Researcher: The target is an FG-GAP repeat protein from Prevotellaceae.

Target sequence: MQYEWGRGGLSFADEDKVNDSTTPQDPHPNTTMTNAFRTYGWLAITALWPTGNIAAQTFAIETVNDSLNYLTLKTDSTTDRWTLAYPVYRLETGDVDGDGRTEALVGVIKSTRFYPQRGRRLFVFKNYKNRVRSMWMGSKLGGILQDFRFVNGVVRSLETTTSGRYVVAEYRWQGFGFEFVRFLVVKVGRKEALKVFNQ

Starting minibinder: QFEWLEFEDYKENMYELIELFVTSDDEEEKQEYMKLLERIFKYFMKHFDNSRINFKDFIREAFAEFFPKAGDKFFDELLKLFDLFF

Here is the predicted structure of the unmutated complex.
């Protein structure tokens, strides 16, 4: 299960030529979030986010067990759920597509149809008439995805190469899908990458 | 650059949106999913070489995989809708 940086259009060797954005410019479920389970419960993720609800809507993860979660959208008058029949490792919220409304970015661990190696993926959901609806499901981004944040209108990723070196990169939503913006660090150790990732 | 990594992500998301469109029982919601599918196809046709994929076959394979019991009439009606965009 090897993944090489730079395969396809995001290779390090080609980045200086192609990072002009003129187009659109493991862990396993039985141990996933174990410490977070005891500390956060199924509601803790929402309570820890500084981005409050605009227009009285809240996205949250409700965890039933290591392999069954719901993305829940609550408004003043409604509750809707999207089933996530796989482990969840992160929820971020923010205005992903620039429409002034908050979306949910959910980190999940699964195989996907065109990337069958089980691993971390990034899904994006929106509020559509008080219902949870998919915007994007199945993105592994450029490398071997380890984690992500939503900061300053972009997804900041923590990724590894197949040799275990770390990369921190940023991606922007562009109407449909994510576009690579820049590397913040490339092929560094975990400690240095985490320092940049958490800035 | 985007070609094969972005192409696979778009294939994954087209499959998801097709399933949502097919299974929705709300006509307004179906129209919103059709608008999203139109945007994906237009973006894909603008940024990827169409000779690498036959979209009618891709759509047929996606529906056959997700809805093997949907029946030929359902596929024919949906393909007629997509013919308006191809």
């Amino acid at each position: 299960m090897q993944y090489e940086w730079g395969r396809g259009g995001l290779s390090f060797a080609d980045e200086d030529k192609v990072n002009d954005s003129t187009t659109p410019q493991d862990p396993h479920p039985n141990t996933t979030m174990t410490n977070a389970f005891r500390t956060y419960g199924w509601l803790a993720i929402t309570a820890l986010w500084p981005t409050g609800n605009i227009a009285a809507q809240t996205f949250a993860i409700e965890t039933v067990n290591d392999s069954l979660n719901y993305l829940t959208l609550k408004t003043d008058s409604t509750t809707d759920r999207w089933t996530l029949a796989y482990p969840v490792y992160r929820l971020e919220t923010g205005d992903v597509d620039g429409d002034g409304r908050t979306e949910a970015l959910v980190g999940v661990i699964k195989s996907t149809r065109f990337y069958p190696q089980r691993g971390r993926r990034l899904f994006v959901f929106k509020n559509y008439k008080n219902r949870v609806r998919s915007m994007w499901m199945g993105s592994k981004l450029g490398g071997i995805l380890q984690d992500f944040r939503f900061v300053n209108g972009v997804v900041r990723s923590l990724e590894t190469t197949t040799s275990g070196r770390y990369v921190v990169a940023e991606y922007r939503w562009q109407g449909f899908g994510f576009e690579f913006v820049r590397f913040l660090v490339v092929k560094v150790g975990r400690k240095e990458a985490l320092k940049v990732f958490n800035q | 650059q985007f070609e094969w990594l972005e192409f696979e992500d778009y294939k994954e998301n087209m499959y998801e949106l097709i399933e949502l469109f097919v299974t929705s029982d709300d006509e307004e919601e179906k129209q919103e999913y059709m608008k999203l599918l139109e945007r994906i196809f237009k973006y894909f046709m603008k940024h990827f070489d169409n000779s690498r994929i036959n979209f009618k076959d891709f759509i047929r394979e996606a529906f056959a995989e997700f809805f093997p019991k949907a029946g030929d009439k359902f596929f024919d009606e949906l393909l007629k809708l997509f013919d308006l965009f191809f």

Modeller: All structures and outcomes here are computed predictions, and real binding may differ.

Researcher: Consider E6M+D9T for the first round. Does it raise, lower or preserve binding?

Modeller: It is predicted to preserve it, so the starting design stays. In the binder's first helix, Glu6 has no steady contact, whereas Met6 lies against the target's Trp136, Leu141, Tyr171 and Phe178. Thr9 keeps Asp9's packing on Trp136 and Ser139 and adds backbone hydrogen bonds to Lys140 and Leu141. The binder shifts and loses contacts elsewhere, which may offset these gains.

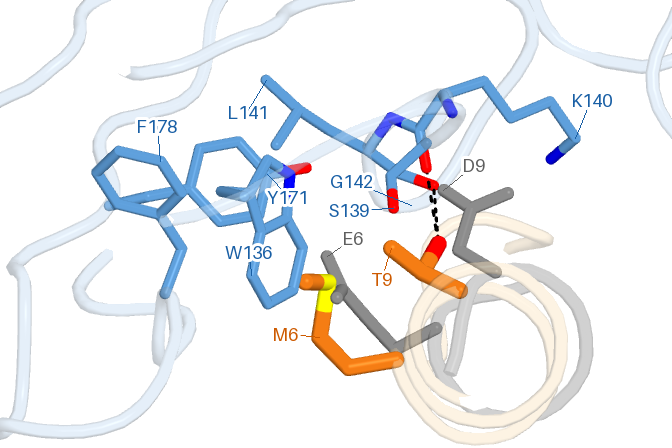
E6M+D9T near the target's Trp136, Ser139, Leu141 and Tyr171, with old side chains gray, new ones orange and target residues blue. Only one of the repeated predictions is pictured each time, with dashes for its possible hydrogen bonds; the description keeps to bonds found in a majority of the models.

Researcher: Suppose I say R39S would impair recognition of the target. True?

Modeller: Not true; predicted recognition stays steady, and the substitution is left behind. Arg39, in the binder's second helix, only grazes the target's Gly175, and Ser39 has no lasting partner. There seems little to lose here.

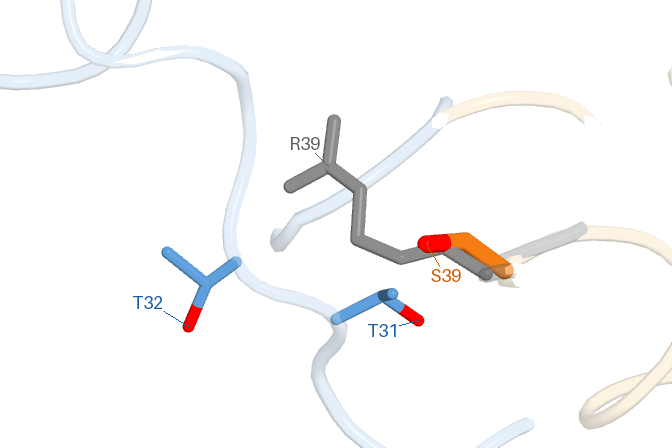
R39S with the target's Thr31 and Thr32, the old binder overlaid on the new pose.

Researcher: Were the binder to carry L36F, how would it fare?

Modeller: Likely better, and it becomes the best design so far. Leu36, in the second helix, makes no steady contact, but the larger Phe36 reaches the target's Met135, a good hydrophobic partner for a ring. The pose also adjusts, letting the binder's Trp4 hydrogen-bond to the target's Glu159 and Tyr171, so some of the benefit may be indirect.

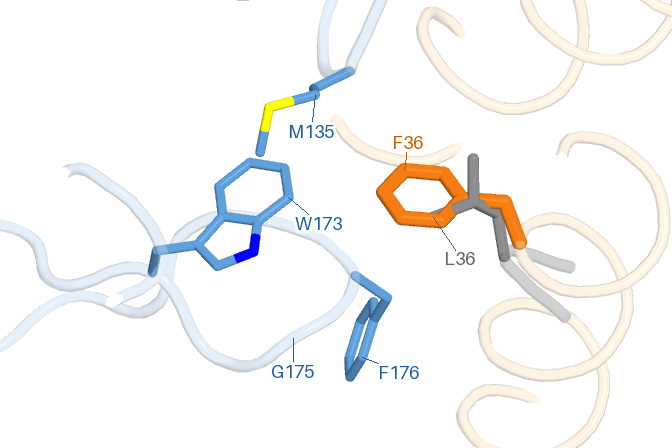
L36F with the target's Met135, Trp173, Gly175 and Phe176.

Researcher: Should E3K+F21L be avoided?

Modeller: Not necessarily; it is neutral in the prediction, though not carried forward. Both sites are in the binder's first helix. Position 3 has no steady target contact with either charge, and position 21 trades a faint touch on the target's Phe12 for packing on its Trp5. Both appear peripheral.

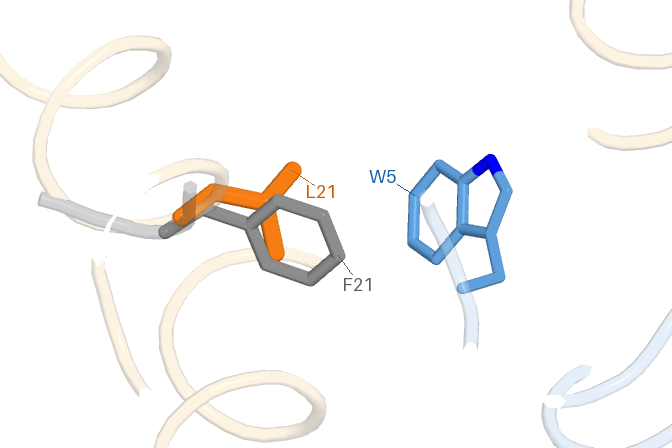
F21L with the target's Trp5.

Researcher: Does W4F+E65A improve binding, or is it a liability?

Modeller: It's a predicted liability. The binder's Trp4 covers the target's Gly142, Gly143, Phe180 and Phe183 and hydrogen-bonds to Glu159 and Tyr171. Its Glu65, in the third helix, forms a salt bridge with the target's Arg113. Phenylalanine lacks tryptophan's ring NH and alanine has no charge, so either loss could matter. The variant cannot be placed reliably, and we keep the L36F design.

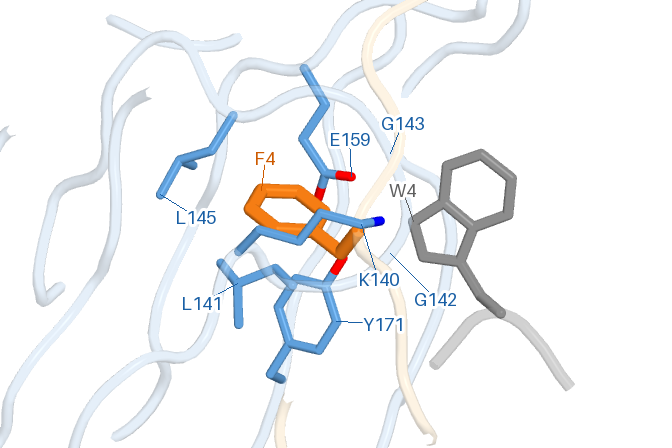
W4F overlaid on the earlier pose, with the target's Gly142, Gly143, Glu159 and Tyr171.

Researcher: Consider D9K+L81F. Does binding rise, fall or hold?

Modeller: It is expected to fall, so we drop the pair. The binder's Asp9 hydrogen-bonds to the target's Ser139 and the backbone of Lys140. Lys9 holds on to nothing, and the binder takes a different pose. Position 81, in the fourth helix, is out of contact before and after. That points toward the long, positive lysine being unable to replace a short hydrogen-bond acceptor, although the pair doesn't isolate it.

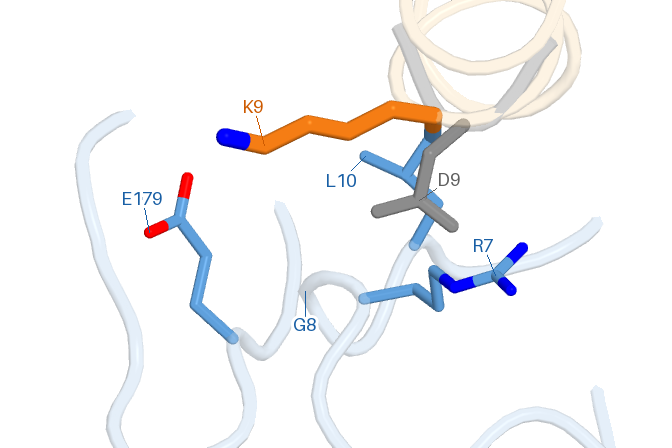
D9K with the target's Arg7, Gly8, Leu10 and Glu179, the old binder overlaid on the new pose.

Researcher: L5F+F21T would impair recognition. Is that true?

Modeller: True, predicted recognition is impaired, and the pair is set aside. The binder's Leu5 nestles against the target's Leu141, Tyr171, Phe178 and Glu179, where a rigid ring may fit poorly. Its Phe21 only brushes the target's Phe12, though threonine is less suited to a helix. No dependable pose emerges to distinguish these explanations.

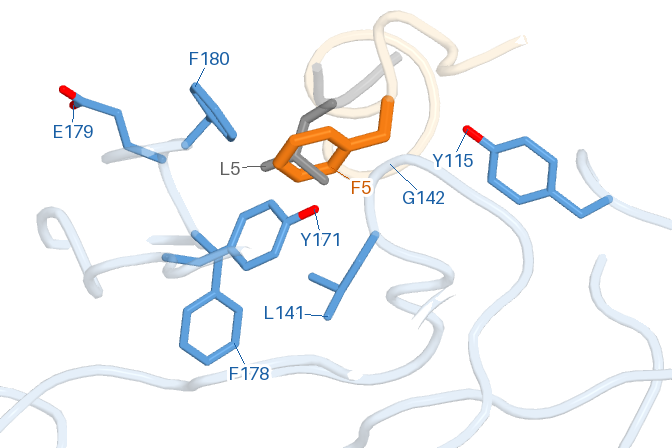
L5F with the target's Leu141, Tyr171, Phe178 and Glu179.

Researcher: How would a binder with E8W+K30Y fare against the best design so far?

Modeller: Likely worse, so it isn't adopted. The binder's Glu8 rests against the target's Phe114 and Tyr115, while its Lys30, in the second helix, has no steady partner. Tryptophan might seem a match for those aromatic residues, but the variant's placement is uncertain. Excess bulk is one possibility; the contacts don't settle it.

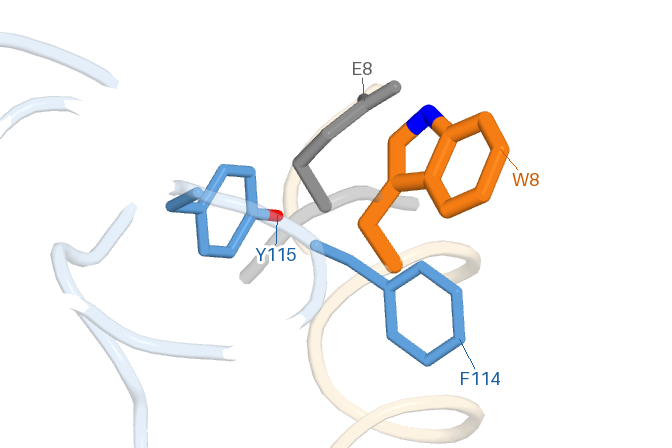
E8W with the target's Phe114 and Tyr115.

Researcher: Is Y10F+Y33R something to avoid?

Modeller: Yes, predicted binding drops sharply, and the pair is discarded. The binder's Tyr10, in the first helix, leans on the target's Phe176 and hydrogen-bonds to the backbone of Phe178. Its Tyr33, in the second, only skims the target's Arg133 and Ser134. Losing the hydroxyl at 10 could hurt, as could a positive charge near Arg133. There is no trustworthy pose to inspect.

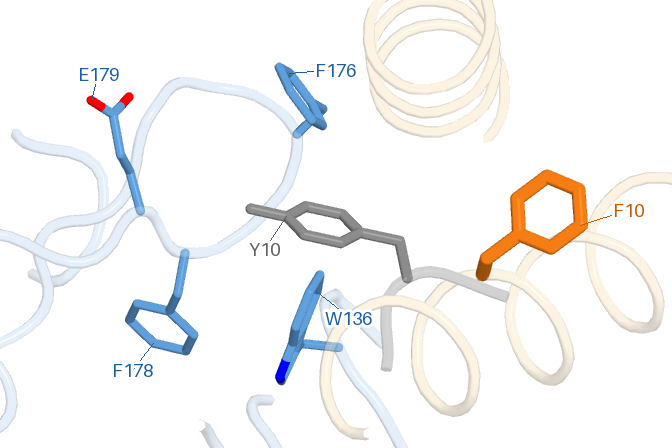
Y10F overlaid on the earlier pose, with the target's Trp136, Phe176 and Phe178.

Researcher: Does Y10F alone help binding, or is it a liability?

Modeller: It's a severe liability in the prediction, again without a reliable pose, so Tyr10 stays. The ring remains and only the hydroxyl goes, which suggests that the hydrogen bond to the target's Phe178 backbone is an anchor. This substitution is enough to account for the previous round's drop, leaving Y33R's effect unknown.

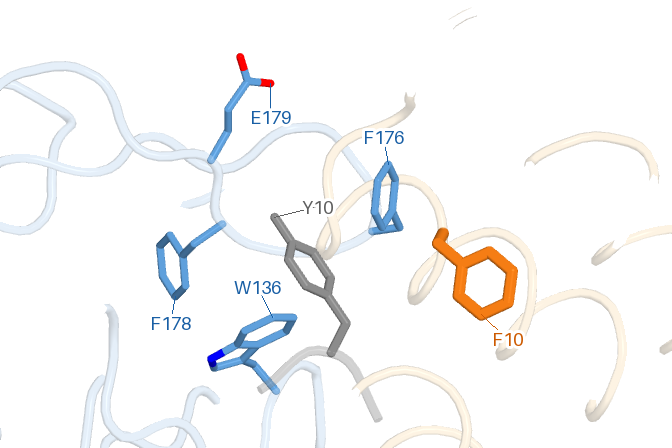
Y10F alone on the earlier pose, with the target's Phe176, Phe178 and Glu179.

Researcher: Take E28Y+E29D. Does it raise, lower or preserve binding?

Modeller: It preserves modelled binding and is not taken forward. In the binder's second helix, Glu28 forms a salt bridge with the target's Lys129; Tyr28 instead packs and hydrogen-bonds with Tyr128 and Lys129. Asp29 retains Glu29's bridge to the target's Arg133 and adds Arg131, but loses the packing on Arg133. These exchanges may roughly cancel.

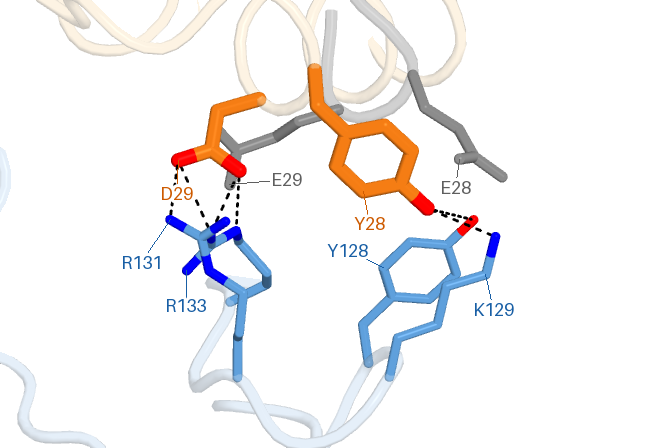
E28Y+E29D with the target's Tyr128, Lys129, Arg131 and Arg133.

Researcher: Would it be true to say E6M+F21W impairs recognition?

Modeller: Not true; predicted recognition improves greatly, making this the best design so far. The binder's Glu6 gives up a hydrogen bond to the target's Tyr115, and Met6 settles against Leu141, Tyr171 and Phe178, a hydrophobic patch suited to a flexible, nonpolar side chain. The binder shifts, and its Leu5 withdraws from much of that patch. Trp21 loses Phe21's faint contact and finds no steady replacement.

Met6 is the more visible explanation, but it brought no net gain alongside D9T in the starting design. Its value may depend on context, and Trp21 may contribute indirectly.

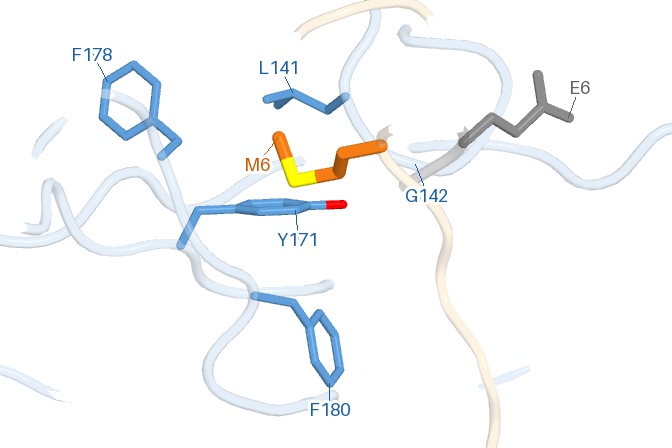
E6M with the target's Leu141, Tyr171 and Phe178.

Researcher: Were that binder to carry F36W+K46Y, how would it fare?

Modeller: Likely better, and it takes over as the best design so far. By now the binder's Phe36 sits against the target's Phe176. Trp36 keeps that contact and extends to Met135 and Lys126, so its broader ring plausibly covers more of this surface. Position 46, further along the second helix, has no steady contact as lysine or tyrosine, though its contribution can't be excluded.

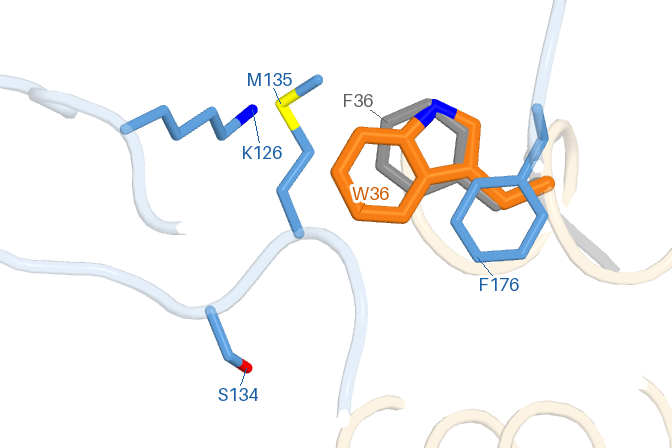
F36W with the target's Lys126, Met135 and Phe176.

Researcher: Should E29D on its own be avoided?

Modeller: Yes, computed binding drops, so Glu29 stays. The binder's Glu29 lies against the target's Tyr128 and pairs with Arg133. The shorter Asp29 pairs with both Arg131 and Arg133 but leaves Tyr128, and the binder's Asn13 and Leu17 slip off the target's Phe176. An added salt bridge apparently doesn't repay the disturbed packing. In the earlier, neutral pair, Tyr28 may have compensated by contacting Tyr128, though the rest of the binder also differed.

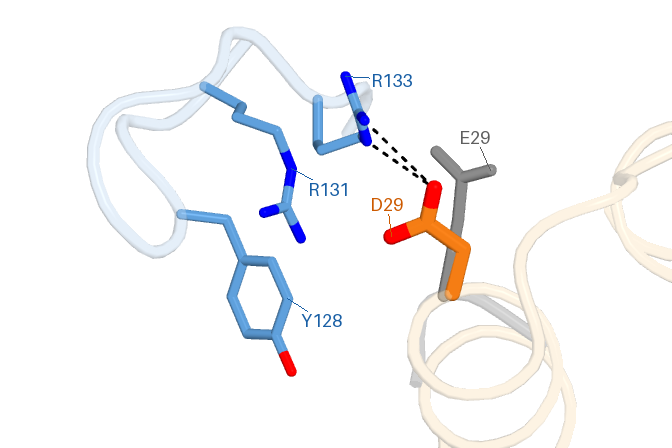
E29D with the target's Tyr128, Arg131 and Arg133.

Researcher: Is Y10G+H47K an improvement or a liability?

Modeller: A major liability by the prediction, and it is dropped. The binder's Tyr10 packs against the target's Trp136 and Gly177 and bonds to the Phe178 backbone, while Gly10 hardly reaches Trp136. The binder's Met6 also loses the target's Leu141 and Tyr171. Position 47, in the second helix, is out of contact either way. Given Y10F, losing the tyrosine is the likely cause, and glycine may loosen the helix too.

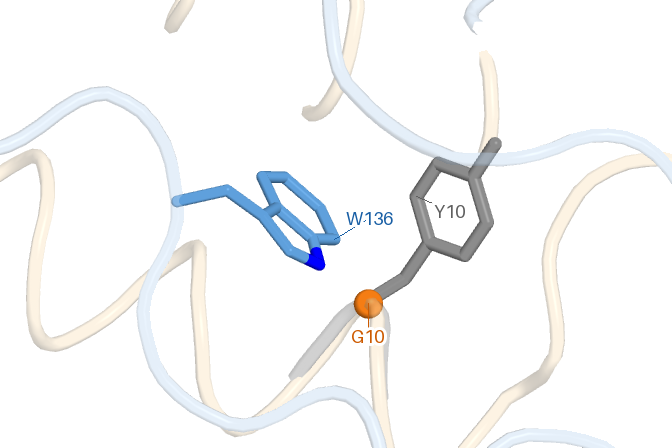
Y10G with the target's Trp136.

Researcher: Consider E12D+Y43D. What happens to binding?

Modeller: It is expected to fall steeply, so neither is kept. The binder's Glu12 packs along the target's Thr112, Arg113 and Phe114 and hydrogen-bonds to that loop's backbone. Asp12 keeps those bonds and adds one to Thr112, but stops packing on Arg113. In the second helix, Tyr43 only grazes the target's Glu179, whereas Asp43 contacts Phe176 and bonds to its backbone.

Despite these new bonds, the binder moves and its Met6 loses Leu141 and Tyr171. The shorter side chain at 12 could pull the helix out of place, but either substitution might be responsible.

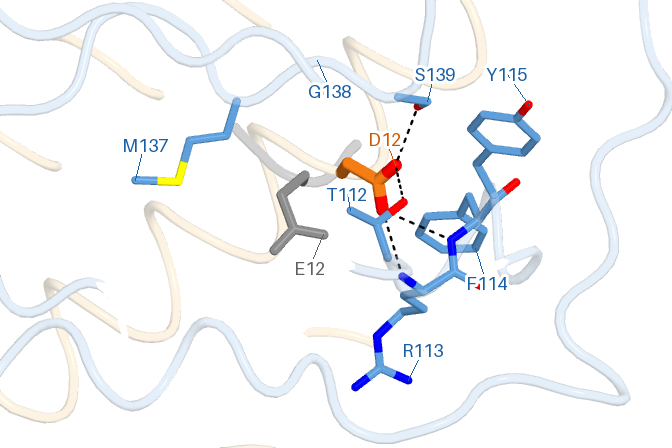
E12D with the target's Thr112, Arg113 and Phe114.

Researcher: F2L+Y33F would impair recognition. True?

Modeller: True, predicted recognition is badly impaired, and the pair is rejected. In the best design so far, the binder's Phe2 spreads over the target's Gly142, Gly143, Glu159, Val167 and Phe183. Leu2 merely brushes Phe180. Glycines leave a surface that a flat ring can approach closely, which branched leucine probably covers poorly. Phe33 loses only Tyr33's light touch on the target's Arg133, so position 2 is the likelier cause, though it isn't isolated.

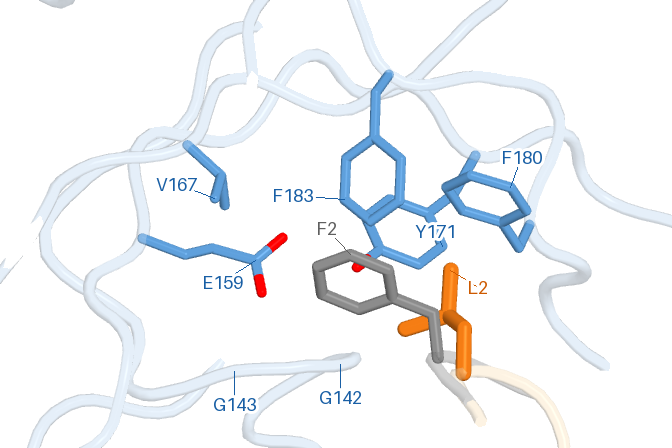
F2L with the target's Gly142, Gly143, Glu159, Val167 and Phe183.

Researcher: Which design comes out best overall?

Modeller: The one carrying E6M+F21W+L36W+K46Y relative to the start. It is predicted to bind far better, with a confidently modelled interface.

Final sequence: QFEWLMFEDYKENMYELIELWVTSDDEEEKQEYMKWLERIFKYFMYHFDNSRINFKDFIREAFAEFFPKAGDKFFDELLKLFDLFF

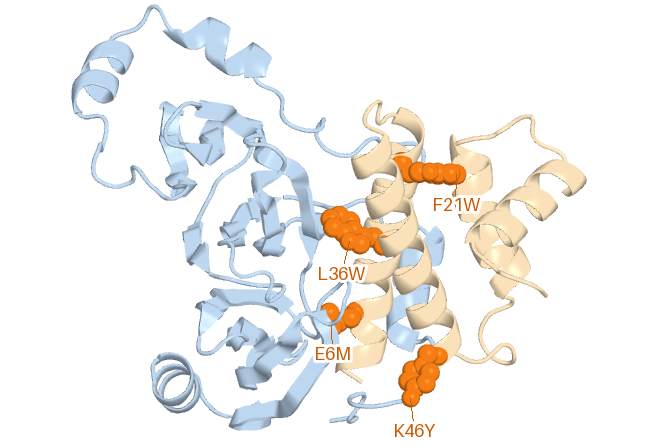
The final complex, with the target pale blue, the binder pale orange and side chains that differ from the start as orange spheres.

Researcher: What does this target want from a binder?

Modeller: The predictions favor a first helix that combines hydrophobic packing with hydrogen bonds to the target's backbone. The clearest requirement is the binder's Tyr10, hydroxyl included, reaching the target's Phe178. Paired substitutions, which are weaker evidence, support an aromatic ring at binder position 2 over the target's Gly142 and Gly143, methionine at 6 against Leu141, Tyr171 and Phe178, a short hydrogen-bonding residue at 9 beside Ser139, and glutamate at 12 along the Arg113 loop.

In the second helix, they favor a large aromatic at 36 against the target's Met135 and Phe176, and glutamate at 29 spanning Tyr128 and Arg133. The binder's Asp26, Glu28, Glu32 and Glu65 supply further negative charge for the target's lysines and arginines.

The predictions argue against replacing Tyr10 or shortening Glu29 alone and, less certainly, against trimming positions 2 and 12, lysine at 9, or bulky rings at 5 and 8. Extra polar contacts do not appear to help when they cost the existing packing.